# Tuning a nanobody against a Limnothrix DUF3349 protein

A tryptophan was the most distinctive residue of this site, sitting on a largely helical surface among small hydrophobic side chains, a tyrosine and several acidic residues. The target was a DUF3349 domain-containing protein from Limnothrix, possibly just one domain of it, and the binder was a 116-residue nanobody. None of these binders was made or assayed, so every structure and binding effect here is a prediction.

Target sequence: MLLPPAIRDYVKAQFPIEQQETVLGILVNYPQDPAATAHTEQVLMAALTLAGGNLGQLKAYVEVAIEDEAELLGWAAAEGMHP

Starting nanobody: EVQLVESGGGLVQAGGSLRLSCAASGSISSIRTIGWYRQAPGKQRVVVASIYSDGRILYSNSVKGRFTISRDNAKNTVYLQMNSLKPEDTAVYYCWLRDESGTKYWGQGTQVTVSS

Numbering runs sequentially along each chain and follows no antibody scheme. Each candidate was built on the running best and compared with it.

## 1. R56Y

In the starting nanobody, Arg56 of CDR2 rested against the target's Ala60. Replacing it with tyrosine was predicted to diminish binding. No reliable pose emerged, so any explanation is tentative, but a rigid ring may not have fitted where a flexible chain had lain.

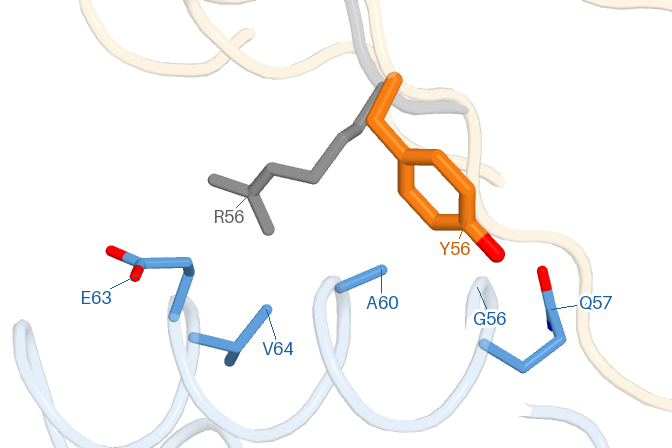
R56Y laid onto the earlier design's pose near target Ala60, Glu63 and Val64, with the old side chain gray, the new one orange and target residues blue. Here and below, any dashes link polar atoms that lie close in one sampled model; the text follows the consensus of the predictions, so the two can differ.

## 2. R98H

The binder's Arg98, in CDR3, lay against the target's Glu67 and formed salt bridges with Glu67, Asp68 and Glu71. With histidine there, predicted affinity stayed about level, and the substitution was not kept. His98 only grazed Asp68 and Glu71. The contacts did not explain why losing the salt bridges cost so little.

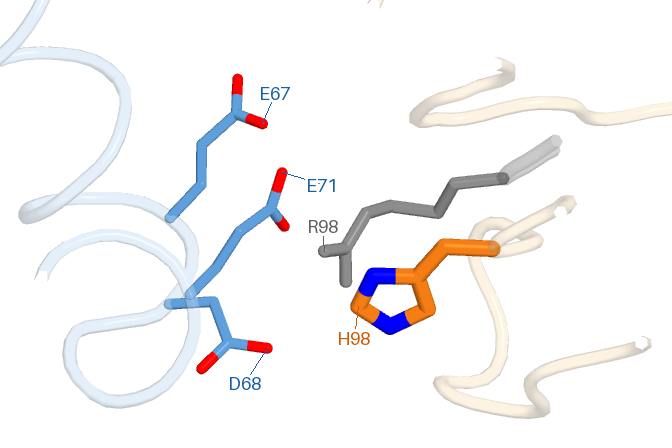
R98H beside the target's Glu67, Asp68 and Glu71.

## 3. K104L

This candidate put leucine in place of CDR3's Lys104, which formed a salt bridge with Asp68 in a target loop. The modelled interaction got weaker, and the complex could not be placed with confidence. Leucine cannot pair with a carboxylate, so the lost charge was a plausible cause.

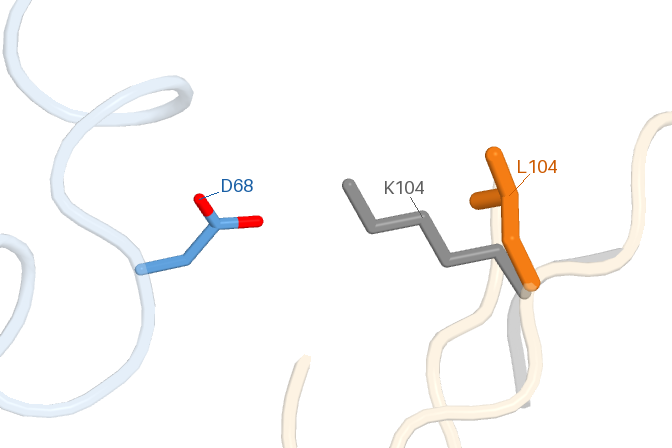
K104L superimposed on the earlier design's pose, with the target's Asp68.

## 4. R56L

Here the binder's Arg56, the neighbor of target Ala60, became leucine. The candidate was predicted to bind about as well as the running best, which stayed in place. Leu56 still leaned on Ala60, suggesting that an aliphatic chain could do this job without a positive charge.

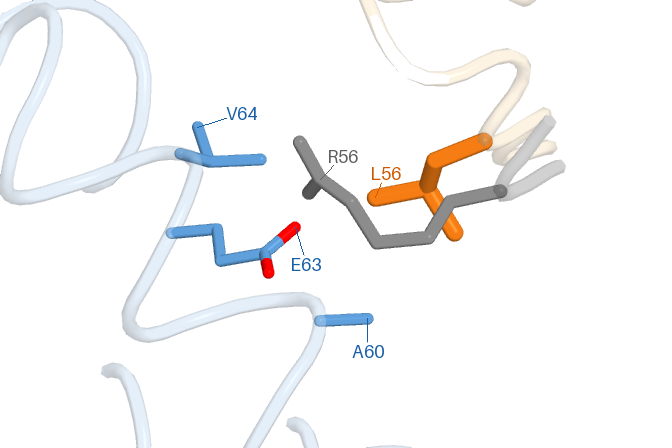
R56L near the target's Ala60, Glu63 and Val64.

## 5. Y59P

Tyr59 in CDR2 made only glancing contact with the target's Tyr61 and Trp75. When it became proline, predicted affinity fell, and there was no dependable pose. Proline restricts the backbone and lacks an amide hydrogen, so it may have distorted the stretch carrying the binder's Leu58, which lay against both of those rings.

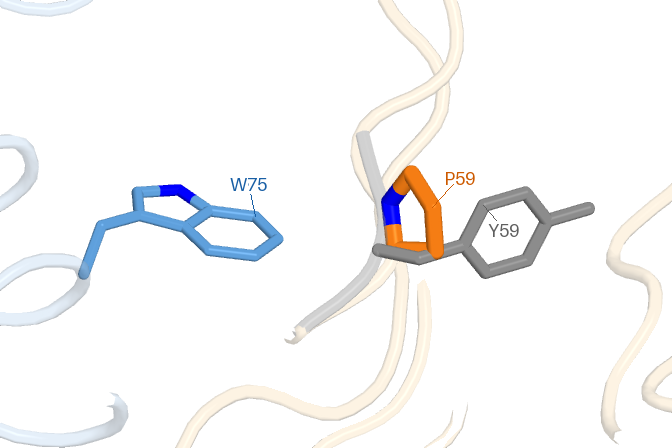
Y59P overlaid on the earlier design's pose, with the target's Trp75.

## 6. R56T

Threonine was tried in place of the binder's Arg56, again at the contact with target Ala60. This candidate was predicted to bind worse, and its placement was uncertain. Since leucine had been tolerated and tyrosine had not, the position seemed to need an aliphatic chain with some reach, which short, polar threonine lacks.

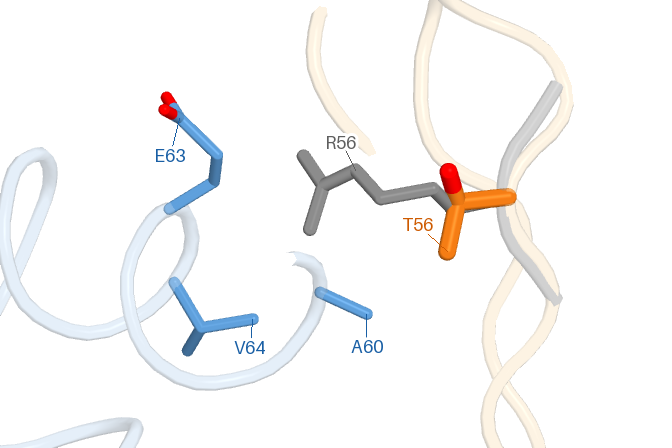
R56T laid onto the earlier design's pose near the target's Ala60, Glu63 and Val64.

## 7. Y52F

The CDR2 residue Tyr52 sat against the target's Val64 and hydrogen-bonded to Glu71 and Trp75. Changing it to phenylalanine decreased predicted affinity. The model gave no trustworthy pose, but only the hydroxyl had been removed, which pointed to those hydrogen bonds as an important anchor.

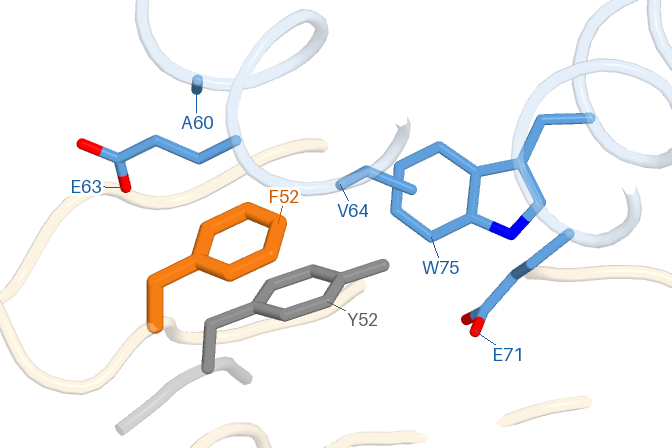
Y52F with the target's Ala60, Glu63, Val64, Glu71 and Trp75.

## 8. K104R

The binder's Lys104, salt-bridged to target Asp68, was exchanged for arginine. The modelled interaction was essentially unchanged, and lysine stayed. Arg104 made the same salt bridge. Taken with the leucine result, this suggested that a positive charge mattered more here than the group carrying it.

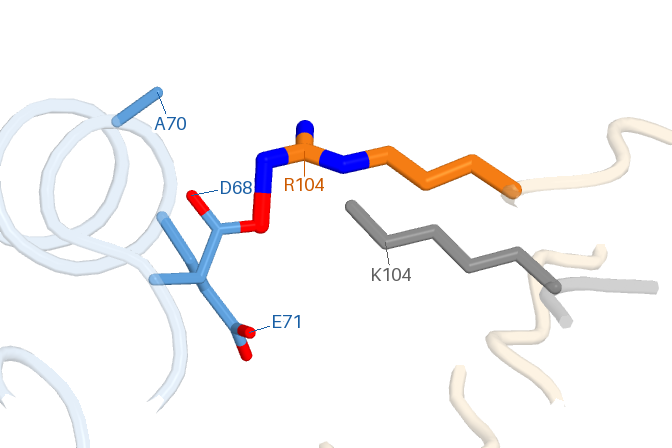
K104R near the target's Asp68, Ala70 and Glu71.

## 9. S50M

Ser50 of CDR2, which just brushed the target's Trp75, became methionine. The substitution was predicted to diminish binding, and no convincing pose was found. Methionine often suits an aromatic neighbor, but there may have been too little room, with the binder's Val47, Tyr52 and Leu58 already gathered around that tryptophan.

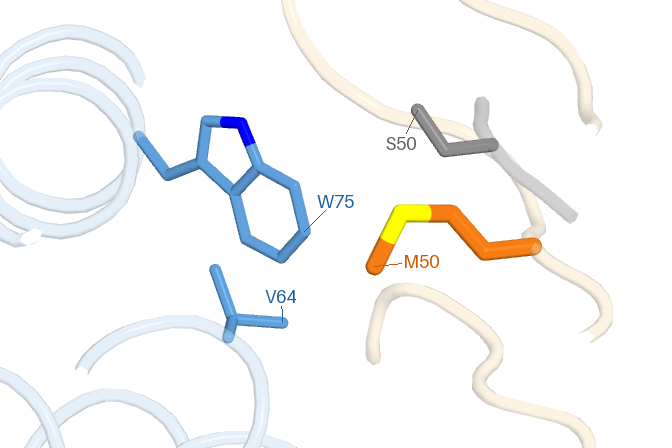
S50M with the target's Val64 and Trp75.

## 10. T33K

Thr33 in CDR1 had no consistent contact with the target. With lysine in its place, predicted affinity fell and the binding arrangement became uncertain. A positive charge might seem a natural partner for the nearby target acids, but the long chain may have crowded the binder residues already serving them.

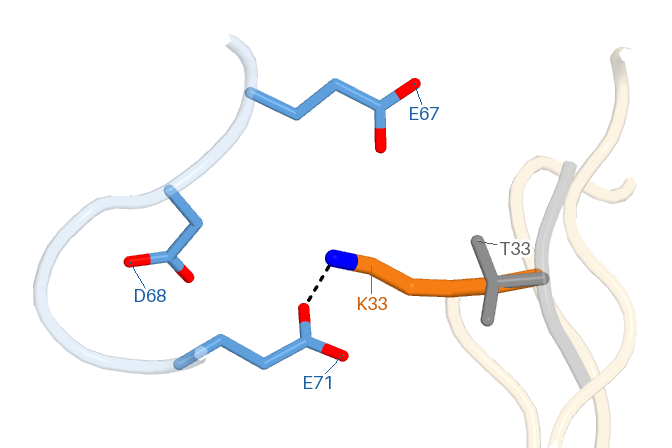
T33K near the target's Glu67, Asp68 and Glu71.

## 11. T33A

The same binder threonine, with no lasting target contact, was next changed to alanine. This was predicted to boost binding greatly, and the candidate became the running best.

Ala33 itself only skimmed the target's Glu71, but the binder's Tyr52 now nestled against that glutamate. A smaller side chain probably let its neighbors settle closer to the target, a reading that also fitted the lysine result.

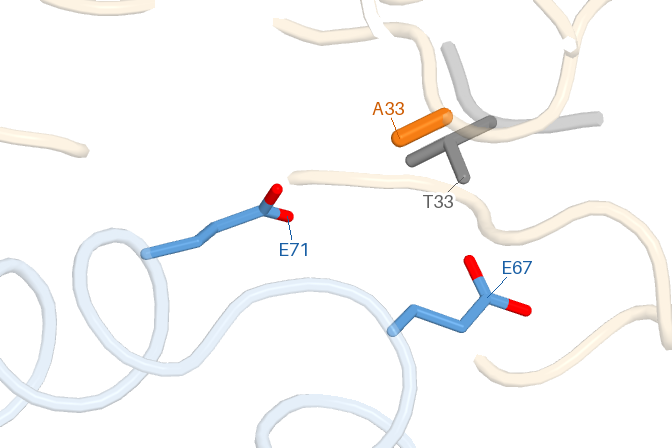
T33A near the target's Glu67 and Glu71.

## 12. R98N

In the running best, which now carried T33A, the binder's Arg98 formed salt bridges with target Glu67 and Glu71. Substituting asparagine made the modelled interaction much weaker.

Asn98 made only slight contact with Asp68, and a new salt bridge from the binder's Arg56 to Glu67 did not compensate. A short, neutral side chain apparently served this acidic cluster poorly. Histidine had been tolerated, though it is larger, can carry a charge and was tried before T33A.

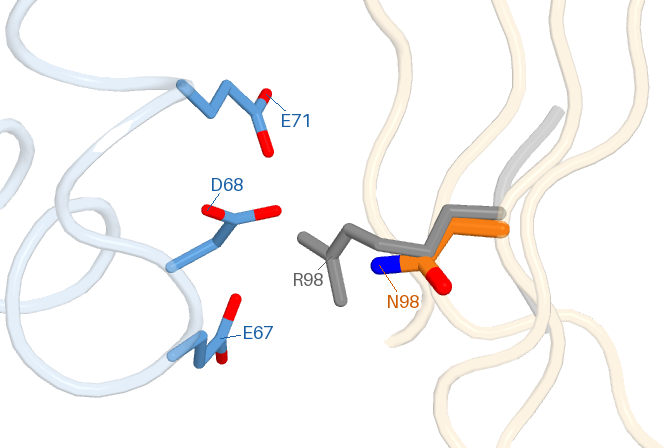
R98N beside the target's Glu67, Asp68 and Glu71.

## 13. R98E

This substitution reversed the charge of the binder's Arg98, the partner of target Glu67 and Glu71. Predicted affinity decreased. Glu98 sat close to the like charges of Asp68 and Glu71, and the binder's Trp96 lost its packing against Glu71. Repulsion probably contributed, although it did not explain why the loss was smaller than with neutral asparagine.

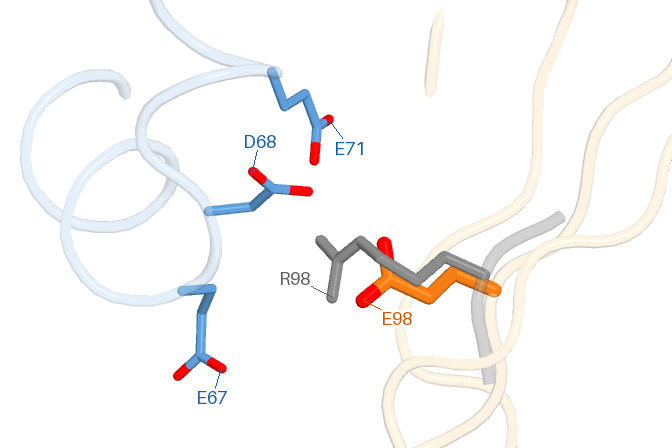
R98E facing the target's Glu67, Asp68 and Glu71.

## 14. S53Y

Ser53 in CDR2, in marginal contact with the target's Glu67, became tyrosine. The candidate was predicted to bind better, so T33A+S53Y became the running best.

Tyr53 lay against Glu67, while the binder's Tyr52 gave up its packing with Glu71. Glutamate has a nonpolar stem as well as a charged tip, and the ring probably covered surface that serine could hardly reach.

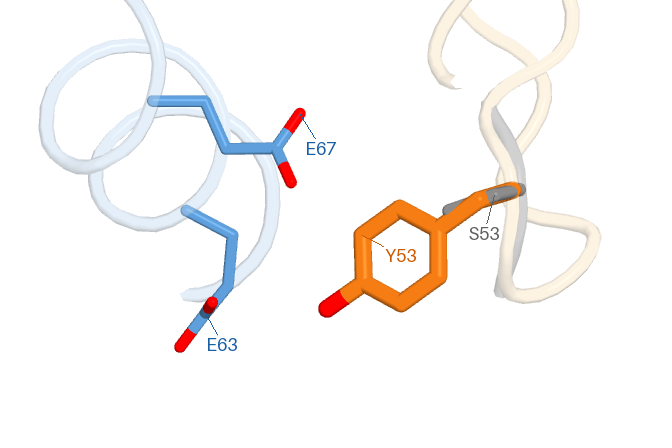
S53Y near the target's Glu63 and Glu67.

## 15. W96R

The binder's Trp96, in CDR3, rested against target Glu71 and was replaced by arginine. Predicted affinity rose, making T33A+S53Y+W96R the running best.

Arg96 formed a salt bridge with Glu71, and the binder's Tyr52 regained its packing against the same residue. The likely advantage was a complementary charge on a slimmer chain that left room for the tyrosine.

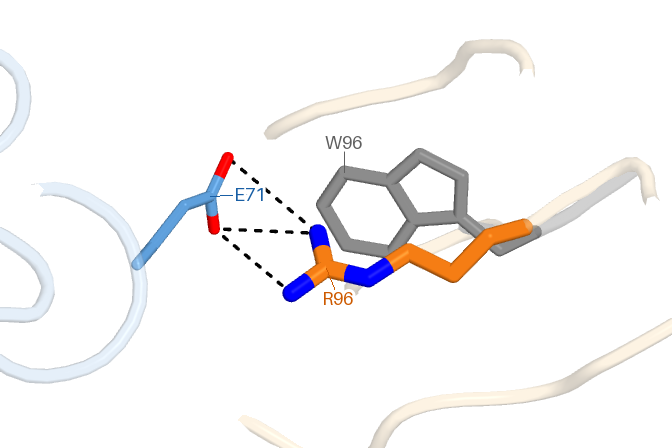
W96R with the target's Glu71.

## 16. Y59F

The binder's Tyr59, still only grazing target Tyr61 and Trp75, was changed to phenylalanine. Predicted affinity hardly moved, and tyrosine was retained. Phe59 made the same light contacts. The hydroxyl therefore seemed dispensable here, consistent with proline's penalty having come from the backbone or the missing aromatic ring.

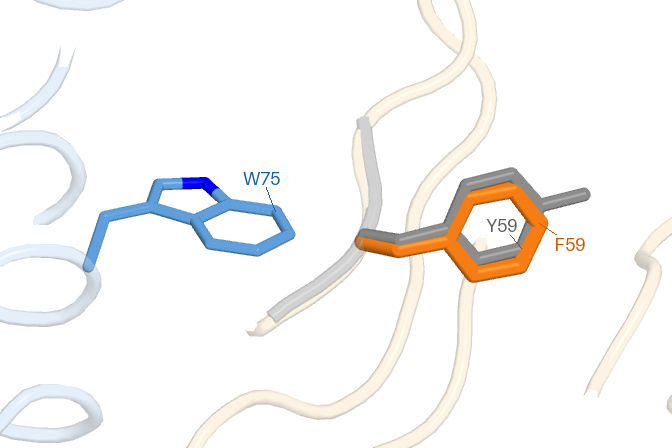
Y59F near the target's Trp75.

## 17. R32Y

Arg32 in CDR1 formed a salt bridge with the target's Glu67. With tyrosine at this position, the nanobody was predicted to bind worse.

Tyr32 lay against Glu67 and hydrogen-bonded to it, the binder's Tyr53 traded its packing there for a hydrogen bond, and its Ser50 settled against target Trp75. However, the binder's Asp54 came close to Glu67's like charge. Hydrogen bonds from binder Arg56 to the target's Ala60 backbone and from binder Asn61 to target Glu79 were also lost. The new contacts apparently could not offset the missing charge and this wider rearrangement.

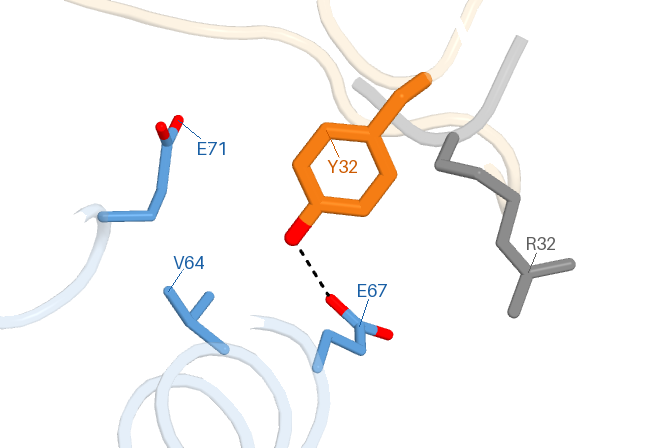
R32Y with the target's Val64, Glu67 and Glu71.

## 18. R98G

The binder's Arg98 now formed salt bridges with target Glu67, Asp68 and Glu71, and also pressed against Asp68. On changing it to glycine, predicted affinity fell sharply. Gly98 kept no stable target contact. Removing the side chain probably left the acidic cluster short of a partner, and it may also have loosened CDR3.

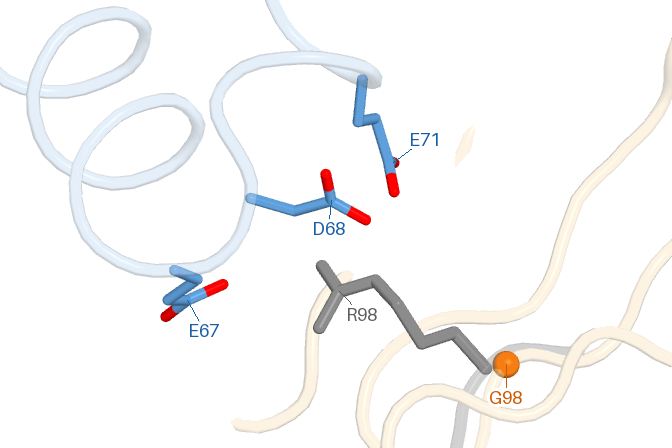
R98G near the target's Glu67, Asp68 and Glu71.

## The best design and what the target wants

The best design overall was T33A+S53Y+W96R. It was predicted to bind far better than the starting nanobody, and its interface was modelled with confidence.

Final nanobody: EVQLVESGGGLVQAGGSLRLSCAASGSISSIRAIGWYRQAPGKQRVVVASIYYDGRILYSNSVKGRFTISRDNAKNTVYLQMNSLKPEDTAVYYCRLRDESGTKYWGQGTQVTVSS

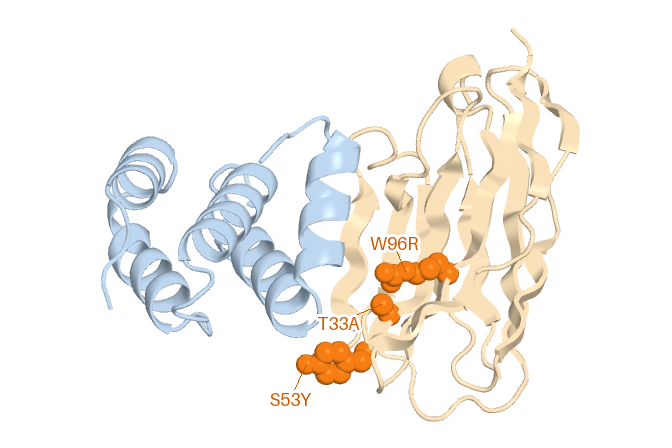
The whole final complex, with the target pale blue, the binder pale orange and the side chains that differ from the start as orange spheres.

The predictions favored positive charge aimed at the target's Glu67, Asp68 and Glu71. On the binder, that meant arginine at 32, 96 and 98, and lysine or arginine at 104. Histidine at 98 was neutral in the starting design only, and was not retried after T33A.

They also favored close packing around those charges: small alanine at binder position 33, tyrosine at 53 against target Glu67, and tyrosine with its hydroxyl at 52, reaching target Val64, Glu71 and Trp75. Position 56 accepted arginine or leucine against target Ala60, and 59 accepted tyrosine or phenylalanine.

The rest of the modelled interface came from binder residues that were never varied. Val47 and Leu58 covered target Trp75, Leu58 also met target Tyr61, Val46 met target Ala78, and Asn61 hydrogen-bonded to target Glu79.

On these predictions, the binder substitutions to avoid were asparagine, glycine or glutamate at 98, loss of charge at 32 or 104, phenylalanine at 52, tyrosine or threonine at 56, and proline at 59. Long side chains at 33 and 50 were also disfavored, even when their chemistry seemed to match the nearby target residues.